The target was a putative transcription regulator from Bifidobacterium subtile.

Target sequence: MHAARMSVRHGEYCPLDCTLGILSGKWKSIIVCRLMHEPLHFGEIHRSIPSCPKRTLAMQLAELEEDGIVARQVEHEGAVIRTRHSLTESGASLATIVRQMDEWGMEYLSRLSTLPDKTVQAA

Starting antibody Fv: VH: EVQLVESGGGLVQPGGSLRLSCEASEISLRFYDLNWVRQAPGKGLEWVSIISIDGDIYYADSVKGRFTISRDNSKNTMYLQMNSLRAEDTAVYYCARSYPPSSRLFWGQGTLVTVSS VL: QSVLTQPPSVSAAPGQKVTISCSGSSSDVNILVLSWYQQLPGTAPKLLIYDAIFRPSGIPDRFSGSKSGTSATLGITGLQTGDEADYYCGTWDDSLKAFVFGGGTKLTVL

Predicted starting complex, target first:
Amino acid sequence: MHAARMSVRHGEYCPLDCTLGILSGKWKSIIVCRLMHEPLHFGEIHRSIPSCPKRTLAMQLAELEEDGIVARQVEHEGAVIRTRHSLTESGASLATIVRQMDEWGMEYLSRLSTLPDKTVQAA
Amino acid sequence: EVQLVESGGGLVQPGGSLRLSCEASEISLRFYDLNWVRQAPGKGLEWVSIISIDGDIYYADSVKGRFTISRDNSKNTMYLQMNSLRAEDTAVYYCARSYPPSSRLFWGQGTLVTVSS
Amino acid sequence: QSVLTQPPSVSAAPGQKVTISCSGSSSDVNILVLSWYQQLPGTAPKLLIYDAIFRPSGIPDRFSGSKSGTSATLGITGLQTGDEADYYCGTWDDSLKAFVFGGGTKLTVL
Repeated sequence: MHAARMSVRHGEYCPLDCTLGILSGKWKSIIVCRLMHEPLHFGEIHRSIPSCPKRTLAMQLAELEEDGIVARQVEHEGAVIRTRHSLTESGASLATIVRQMDEWGMEYLSRLSTLPDKTVQAA
Repeated sequence: EVQLVESGGGLVQPGGSLRLSCEASEISLRFYDLNWVRQAPGKGLEWVSIISIDGDIYYADSVKGRFTISRDNSKNTMYLQMNSLRAEDTAVYYCARSYPPSSRLFWGQGTLVTVSS
Repeated sequence: QSVLTQPPSVSAAPGQKVTISCSGSSSDVNILVLSWYQQLPGTAPKLLIYDAIFRPSGIPDRFSGSKSGTSATLGITGLQTGDEADYYCGTWDDSLKAFVFGGGTKLTVL
């Protein structure tokens, strides 16, 4: 179920709330960005987000899989079992939006210290 | 225009000490990881130290025990205290801000430190 | 030895394309967060590409980044004389708890 965790308001439909719900969690937007280039094994993703605890990473990957954003494949390399994660078609389109949100955030942070101060220049 | 401005460089004798500052304009440093990176004359870039937004601190092996990074968010300034300076510490020192958990660095203009007798 | 290896120099004529490689020493080197920096003569480095493939605002699209395996590549098309610079790759190495740079590549436009 691709939208299993959507918040649906009684009597209203809000596609934006669906999108925000899919990206809920501290690490989901970052995980989506890491998968934009190619499919990755769990260890590769974790190495790229070292501050994310492994249990949290596994949980958020599972939620992204449940929402249809990430696909998971189990691979056997001899005696070793590894999981490979990739963006679905829906996941790839969402990743483009997330990258634009990252760019917006960088611009916002570059201006944040100047927003409250209206007492700028004495000549 | 956002600027990172390093200061405090100069000539110092081996074994001496120097304190570098990096002051930001038009941004607040409290939102960034902060780095020092140095470049010896005619050489490549060498990372020196980071202080993260959460206060975690790491150093290059070449400077551990001699250099101390710190930040004062109320003054919008990062510092590098350099003790027991050696000739091989001679370099232009850059401050750079980055976004956790990314390694994308945005650089200041640098300040020259010369360690010579 | 070096965590990131770059060729010491590359050259090409104006208008042509050049690529600069950055090779990680092992599969443990995190190429996914690798960034490219341009250092024009006498200036501070400037971010060109981040997370291997993304261009920050203000960087022309003739600069591009890619990765394959343990290597990253910077591509520059429509080469201009103003592109003569040193180019560095860099990434955070979590096992070393250190940021590491490649040795740099001098680009000459002939």

All structures and binding effects described here were predicted by computation, and none was measured.

The first mutant combined H:Tyr99Met with L:Phe54Glu (H: and L: mark the antibody's heavy and light chains, target residues have no prefix, and each chain is numbered sequentially). H:Tyr99 in CDR-H3 had rested against Met106 and Leu109, and L:Phe54 in CDR-L2 against Met36 and Arg99. The pair was predicted to be severely damaging, so the starting design remained the current lead. No reliable binding pose emerged. Removing aromatic rings from largely nonpolar contacts was a plausible cause, though either change could have been responsible.

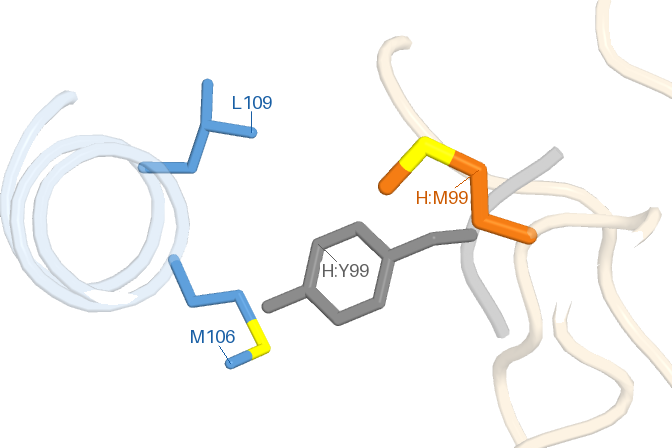
H:Tyr99Met beside Met106 and Leu109, with the old side chain in gray, the new one in orange and target residues in blue. These views use one predicted model apiece and draw its polar contacts as dashes; some don't hold up in repeat predictions, and the text doesn't count them.

Next came H:Glu26Ala and H:Tyr32Met, both in CDR-H1. The glutamate had only grazed Ser110, Ser113 and Thr114, and the tyrosine Leu109 and Ser110. The predicted effect was neutral, and neither change was kept. The alanine stayed at the fringe, while the methionine made no lasting contact. Elsewhere, H:Arg104 left Met106 and approached the similarly charged Arg99, and L:Tyr50 switched its hydrogen bond from Asp102 to Arg99. The replaced side chains had probably contributed little.

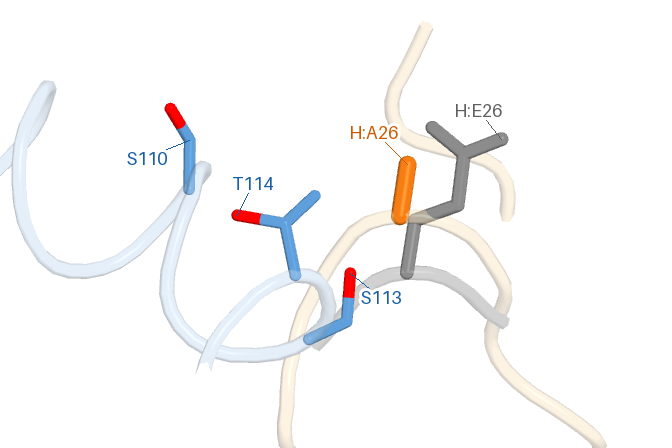
H:Glu26Ala with Ser110, Ser113 and Thr114.

H:Ile27Leu, H:Phe106Leu and L:Leu32Lys were tried together. H:Ile27 had contacted Ser110 and made a backbone hydrogen bond to Ser113, H:Phe106 had no regular target partner, and L:Leu32 in CDR-L1 had lain against Leu40 and Ser48. This mutant came out far behind in the prediction and was dropped. It could not be placed reliably on the target. A charge beside the nonpolar Leu40 may have been costly, but the lysine was never tested alone.

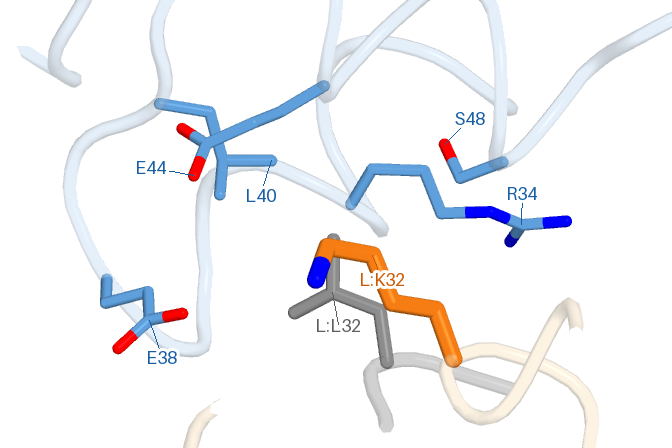
L:Leu32Lys among Arg34, Glu38, Leu40, Glu44 and Ser48.

L:Leu32Tyr replaced the same leucine beside Leu40 and Ser48, while H:Ser28Thr altered a CDR-H1 contact with Ser113. The changes were predicted to be tolerated, without a gain, and the current lead stood. The tyrosine kept the leucine's partners, reached Arg34 and His37, and hydrogen-bonded to Glu38, while H:Tyr32 bonded to the Leu109 backbone. However, the threonine only brushed Ser113, and L:Asp28 lost its salt bridge to Arg47. Gains and losses apparently cancelled.

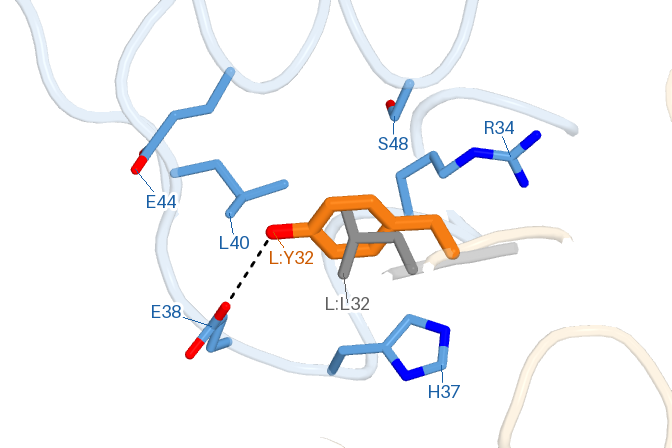
L:Leu32Tyr with Arg34, His37, Glu38, Leu40 and Ser48.

In CDR-L2, L:Ile53Leu was paired with L:Pro56Leu. The isoleucine had leaned on His37, whereas the proline had no consistent target contact. This pair was predicted to boost binding and became the current lead. L:Leu53 still met His37, and L:Leu56 stayed off the target. L:Leu32 now pressed against His37 too, and both it and L:Asp51 formed backbone hydrogen bonds with that residue. A closer fit around the histidine may have outweighed the lost links from L:Asp28 to Arg47 and from L:Tyr50 to Asp102.

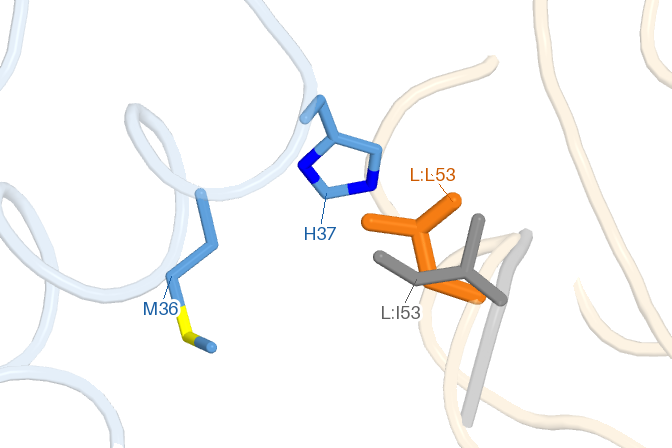
L:Ile53Leu next to Met36 and His37.

H:Phe31Leu changed a CDR-H1 ring that had sat against Leu109 and Leu112. It came out level in the prediction and was not adopted. The leucine reached the same partners, and the salt bridge from L:Asp28 to Arg47 returned. This hydrophobic patch seemed to accept an aliphatic side chain about as readily as an aromatic one.

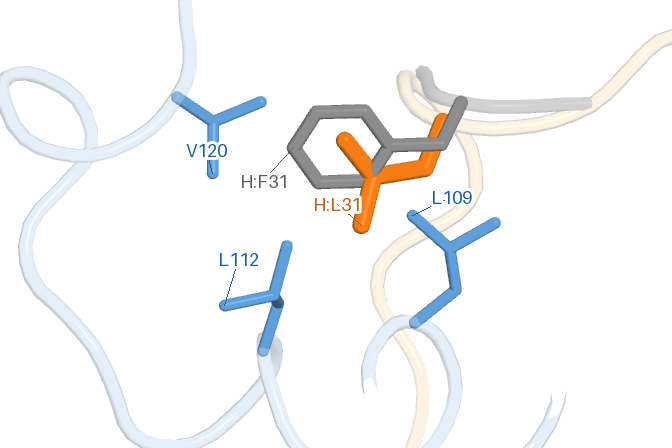
H:Phe31Leu with Leu109, Leu112 and Val120.

Another mutant carried H:Glu26Thr, L:Tyr50Arg and L:Phe54Glu. In the current lead, H:Glu26 made a backbone hydrogen bond to Ser113, the framework residue L:Tyr50 touched Met106, and L:Phe54 covered Met36 and Arg99. The combination was expected to reduce affinity sharply and was discarded. The threonine kept the backbone bond. L:Arg50 formed a salt bridge with Asp102 but lay near the positive Arg99, while L:Glu54 paired with Arg99, hydrogen-bonded to His37 and left Met36. Contacts elsewhere with Met106, Ser48 and Arg34 also disappeared. The new salt bridges probably could not repay the lost packing and added repulsion.

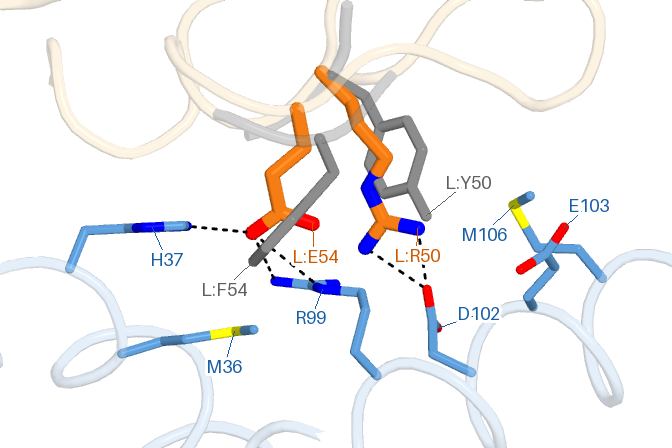
L:Tyr50Arg and L:Phe54Glu with Met36, His37, Arg99, Asp102 and Met106.

H:Phe31Tyr, L:Val33Phe and L:Leu53Ile followed. H:Phe31 had contacted Leu109 and Leu112, L:Val33 had skimmed Arg34 and Ser48, and L:Leu53 had met His37. The predicted effect was strongly negative, leaving the current lead in place. No dependable pose was found. Since isoleucine at L:53 had fitted the starting design, the likelier causes were crowding at L:33 or a polar hydroxyl beside the target's leucines.

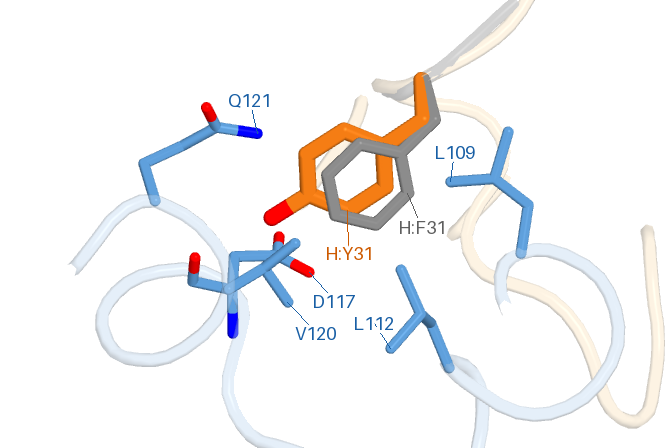
H:Phe31Tyr near Leu109, Leu112, Asp117, Val120 and Gln121.

H:Phe31Trp and L:Leu53Glu revisited the ring on Leu109 and Leu112 and the leucine on His37. They were predicted to diminish binding and were not retained. Both new side chains kept those partners, but L:Leu32 lost its packing against His37, and both it and L:Asp51 lost their backbone bonds there. The location of these losses suggested that the glutamate disturbed the fit, although the tryptophan could not be excluded.

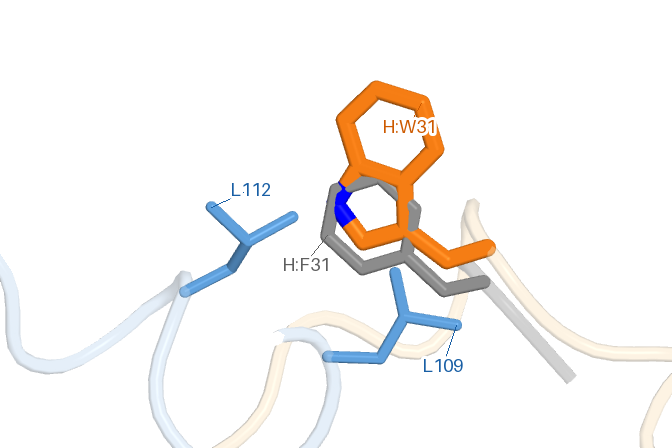
H:Phe31Trp beside Leu109 and Leu112.

The light chain then received L:Leu32Val, L:Tyr50Arg and L:Asp51Thr. L:Leu32 had nestled among Arg34, His37, Leu40 and Ser48, L:Tyr50 had touched Met106, and L:Leu32 and L:Asp51 had made the backbone bonds with His37. In the prediction this mutant fell far behind, and it was set aside. It gave no convincing complex. A shorter side chain at L:32 might have loosened the packing, and arginine at L:50 might again have been repelled by Arg99.

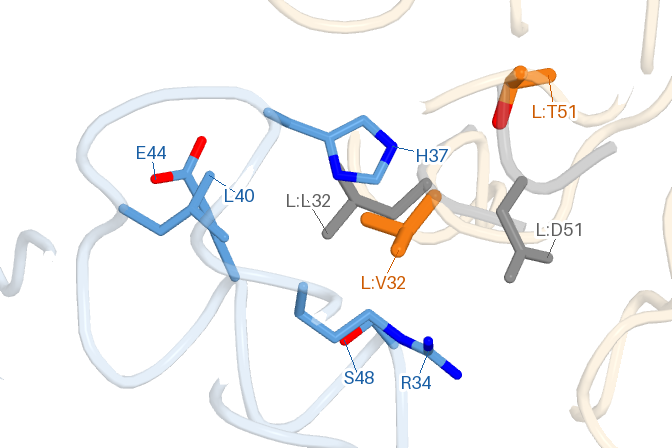
L:Leu32Val and L:Asp51Thr with Arg34, His37, Leu40 and Ser48.

H:Arg104Met was combined with L:Ser27Asp. The CDR-H3 arginine had formed a salt bridge with Asp102 while lying along Met106, and the CDR-L1 serine had made a backbone hydrogen bond to Arg47. Together the changes were predicted to be highly damaging, and both were rejected. Without a trustworthy pose, the cause remained uncertain. Methionine can mimic arginine's nonpolar stem but not its charge, so loss of the Asp102 pairing was a reasonable suspect.

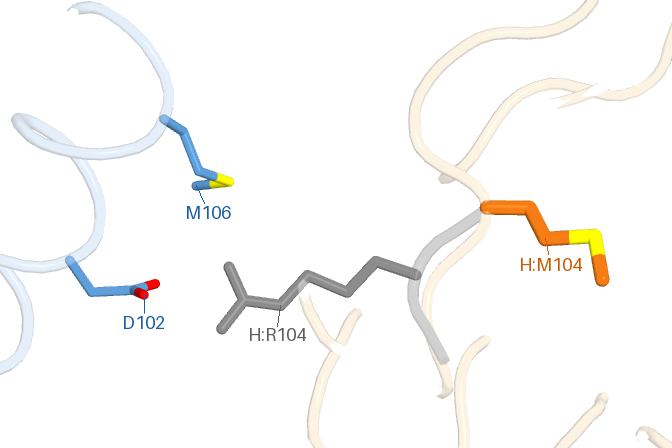
H:Arg104Met beside Asp102 and Met106.

H:Pro101Tyr changed a CDR-H3 residue that had made no persistent contact with the target. It was predicted to be advantageous and joined the current lead. The tyrosine settled against Trp27 and Ile30 and made a backbone hydrogen bond to Arg34. L:Val33 also gained contact with Arg34, while L:Asn30 lost its bond to the Ser48 backbone. Here the credit belonged to a single change, probably because the ring covered hydrophobic surface that the proline could not reach.

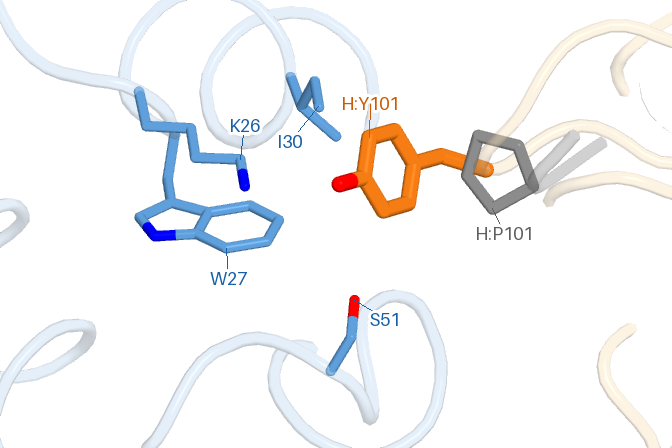
H:Pro101Tyr with Lys26, Trp27, Ile30 and Ser51.

H:Glu26Asn, H:Ile27Ser and L:Leu53Ile were made on that background. Both heavy-chain residues had made backbone hydrogen bonds to Ser113, H:Ile27 had also rested on Ser110, and L:Leu53 had contacted His37. The set was expected to enhance affinity, and this mutant became the current lead. H:Asn26 kept its Ser113 bond, H:Ser27 hydrogen-bonded to the Ser110 backbone, and H:Val2 moved against Ser110. The restored L:Ile53 still touched His37. A small polar residue may have suited these target serines better, though no change was isolated.

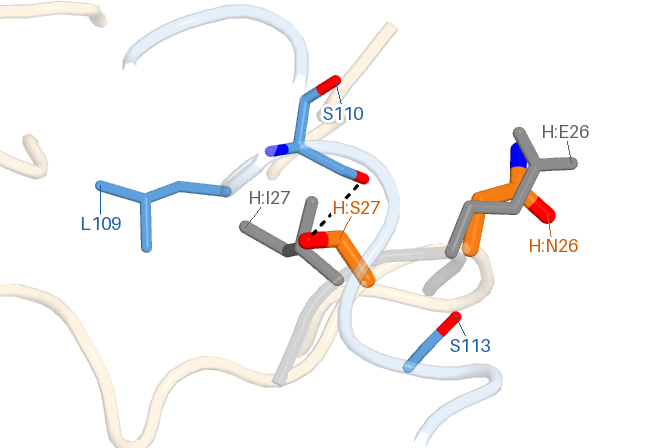
H:Ile27Ser and H:Glu26Asn near Leu109, Ser110 and Ser113.

H:Arg30Lys exchanged positive side chains at a CDR-H1 position with no stable target partner. Predicted binding was essentially unchanged, and the arginine stayed. The lysine found no partner either, as might be expected of a conservative change outside the contact surface.

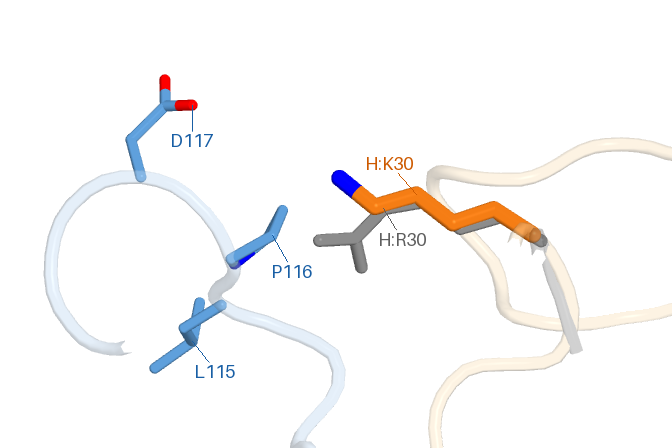
H:Arg30Lys with Leu115, Pro116 and Asp117.

The next mutant brought together H:Tyr101Ser, H:Arg104Phe and L:Arg55Thr. H:Tyr101 had engaged Trp27, Ile30 and Arg34, H:Arg104 had held Asp102 and Met106, and L:Arg55 had no sustained contact. The predicted effect was very negative, so the current lead was kept. No credible binding pose remained. Serine was probably too small to cover the hydrophobic patch, and phenylalanine could not supply a salt bridge, but their shares of the loss were unknown.

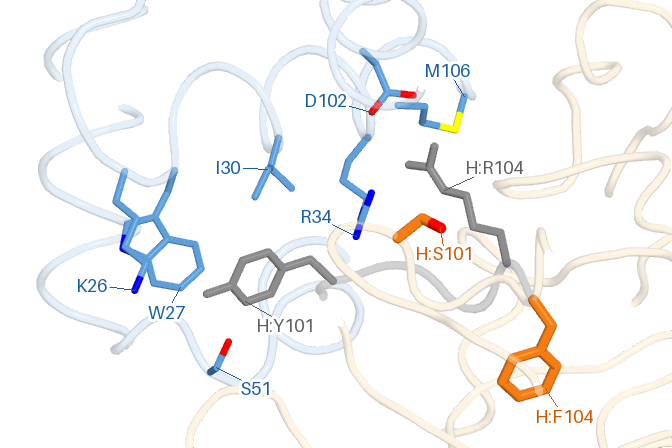
H:Tyr101Ser and H:Arg104Phe with Trp27, Ile30, Arg34, Asp102 and Met106.

L:Ser27Leu, L:Leu32Gly and L:Phe54His were also tested together. The serine had lightly touched Arg47, the leucine had fitted against His37, Leu40 and Ser48, and the phenylalanine against Met36 and Arg99. They were predicted to diminish binding greatly, and none was carried forward. The antibody's placement became uncertain. Stripping away the leucine side chain and making the L:54 ring more polar plausibly weakened packing on neighbouring parts of the target.

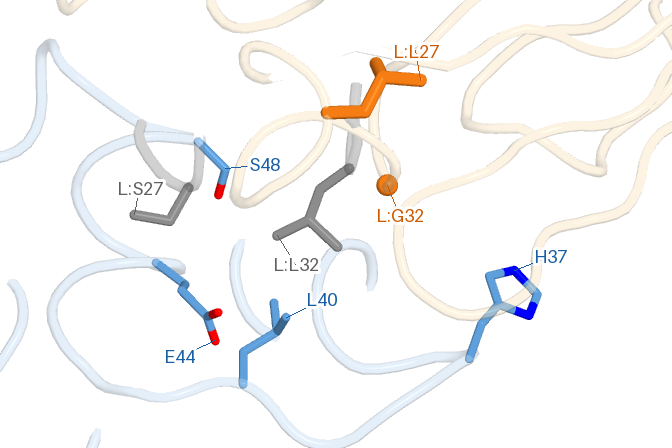
L:Leu32Gly and L:Ser27Leu with His37, Leu40, Glu44 and Ser48.

L:Tyr50Ser was paired with L:Phe54Tyr. By now L:Tyr50 lay against Arg99 and hydrogen-bonded to both Arg99 and Asp102, while L:Phe54 still met Met36 and Arg99. The mutant came out behind in the prediction and was not taken up. The serine had no lasting hold on the target, and L:Tyr54 kept Arg99 but exchanged Met36 for packing and a hydrogen bond with Glu103. H:Phe106 gained contact with Met106, and L:Asp51 a salt bridge with Arg99. These additions apparently failed to replace the L:Tyr50 interactions and the Met36 contact.

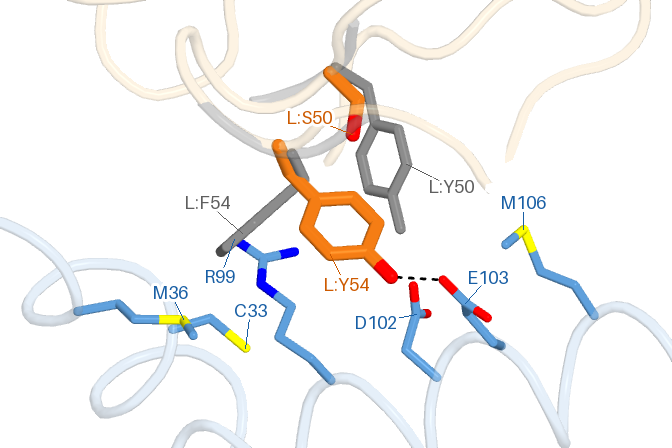
L:Phe54Tyr and L:Tyr50Ser with Met36, Arg99, Asp102, Glu103 and Met106.

The best design overall carried H:Glu26Asn, H:Ile27Ser, H:Pro101Tyr and L:Pro56Leu, with L:53 back at its original isoleucine. It came out far ahead of the start in the prediction, and its interface was modelled with moderate confidence.

Final sequence: VH: EVQLVESGGGLVQPGGSLRLSCEASNSSLRFYDLNWVRQAPGKGLEWVSIISIDGDIYYADSVKGRFTISRDNSKNTMYLQMNSLRAEDTAVYYCARSYPYSSRLFWGQGTLVTVSS VL: QSVLTQPPSVSAAPGQKVTISCSGSSSDVNILVLSWYQQLPGTAPKLLIYDAIFRLSGIPDRFSGSKSGTSATLGITGLQTGDEADYYCGTWDDSLKAFVFGGGTKLTVL

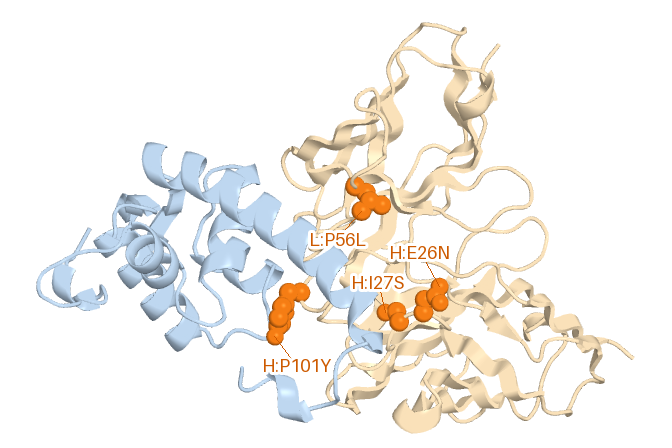
The whole final complex, with the target in pale blue, the antibody in pale orange and side chains that differ from the start as orange spheres.

The predictions favored a binder that covered several nonpolar patches: H:Tyr101 on Trp27 and Ile30, H:Tyr99 on Met106 and Leu109, phenylalanine or leucine at H:31 on Leu109 and Leu112, and L:Phe54 on Met36. Around His37 they favored leucine or isoleucine at L:53, backbone hydrogen bonds involving L:32 and L:51, and a sizeable uncharged side chain at L:32, either leucine or tyrosine. The preferred polar partners were H:Arg104 for Asp102, L:Tyr50 for Arg99 and Asp102, and small polar residues at H:26 and H:27 beside Ser110 and Ser113.

The warnings were less certain, because each came from combined changes. The predictions disfavored mutants that put charges at L:32, L:50, L:53 or L:54, shrank L:32, L:50 or H:101, enlarged L:33, or removed the ring at H:99 or the charge at H:104. On the whole, they favored extending hydrophobic coverage over trading existing packing for new salt bridges.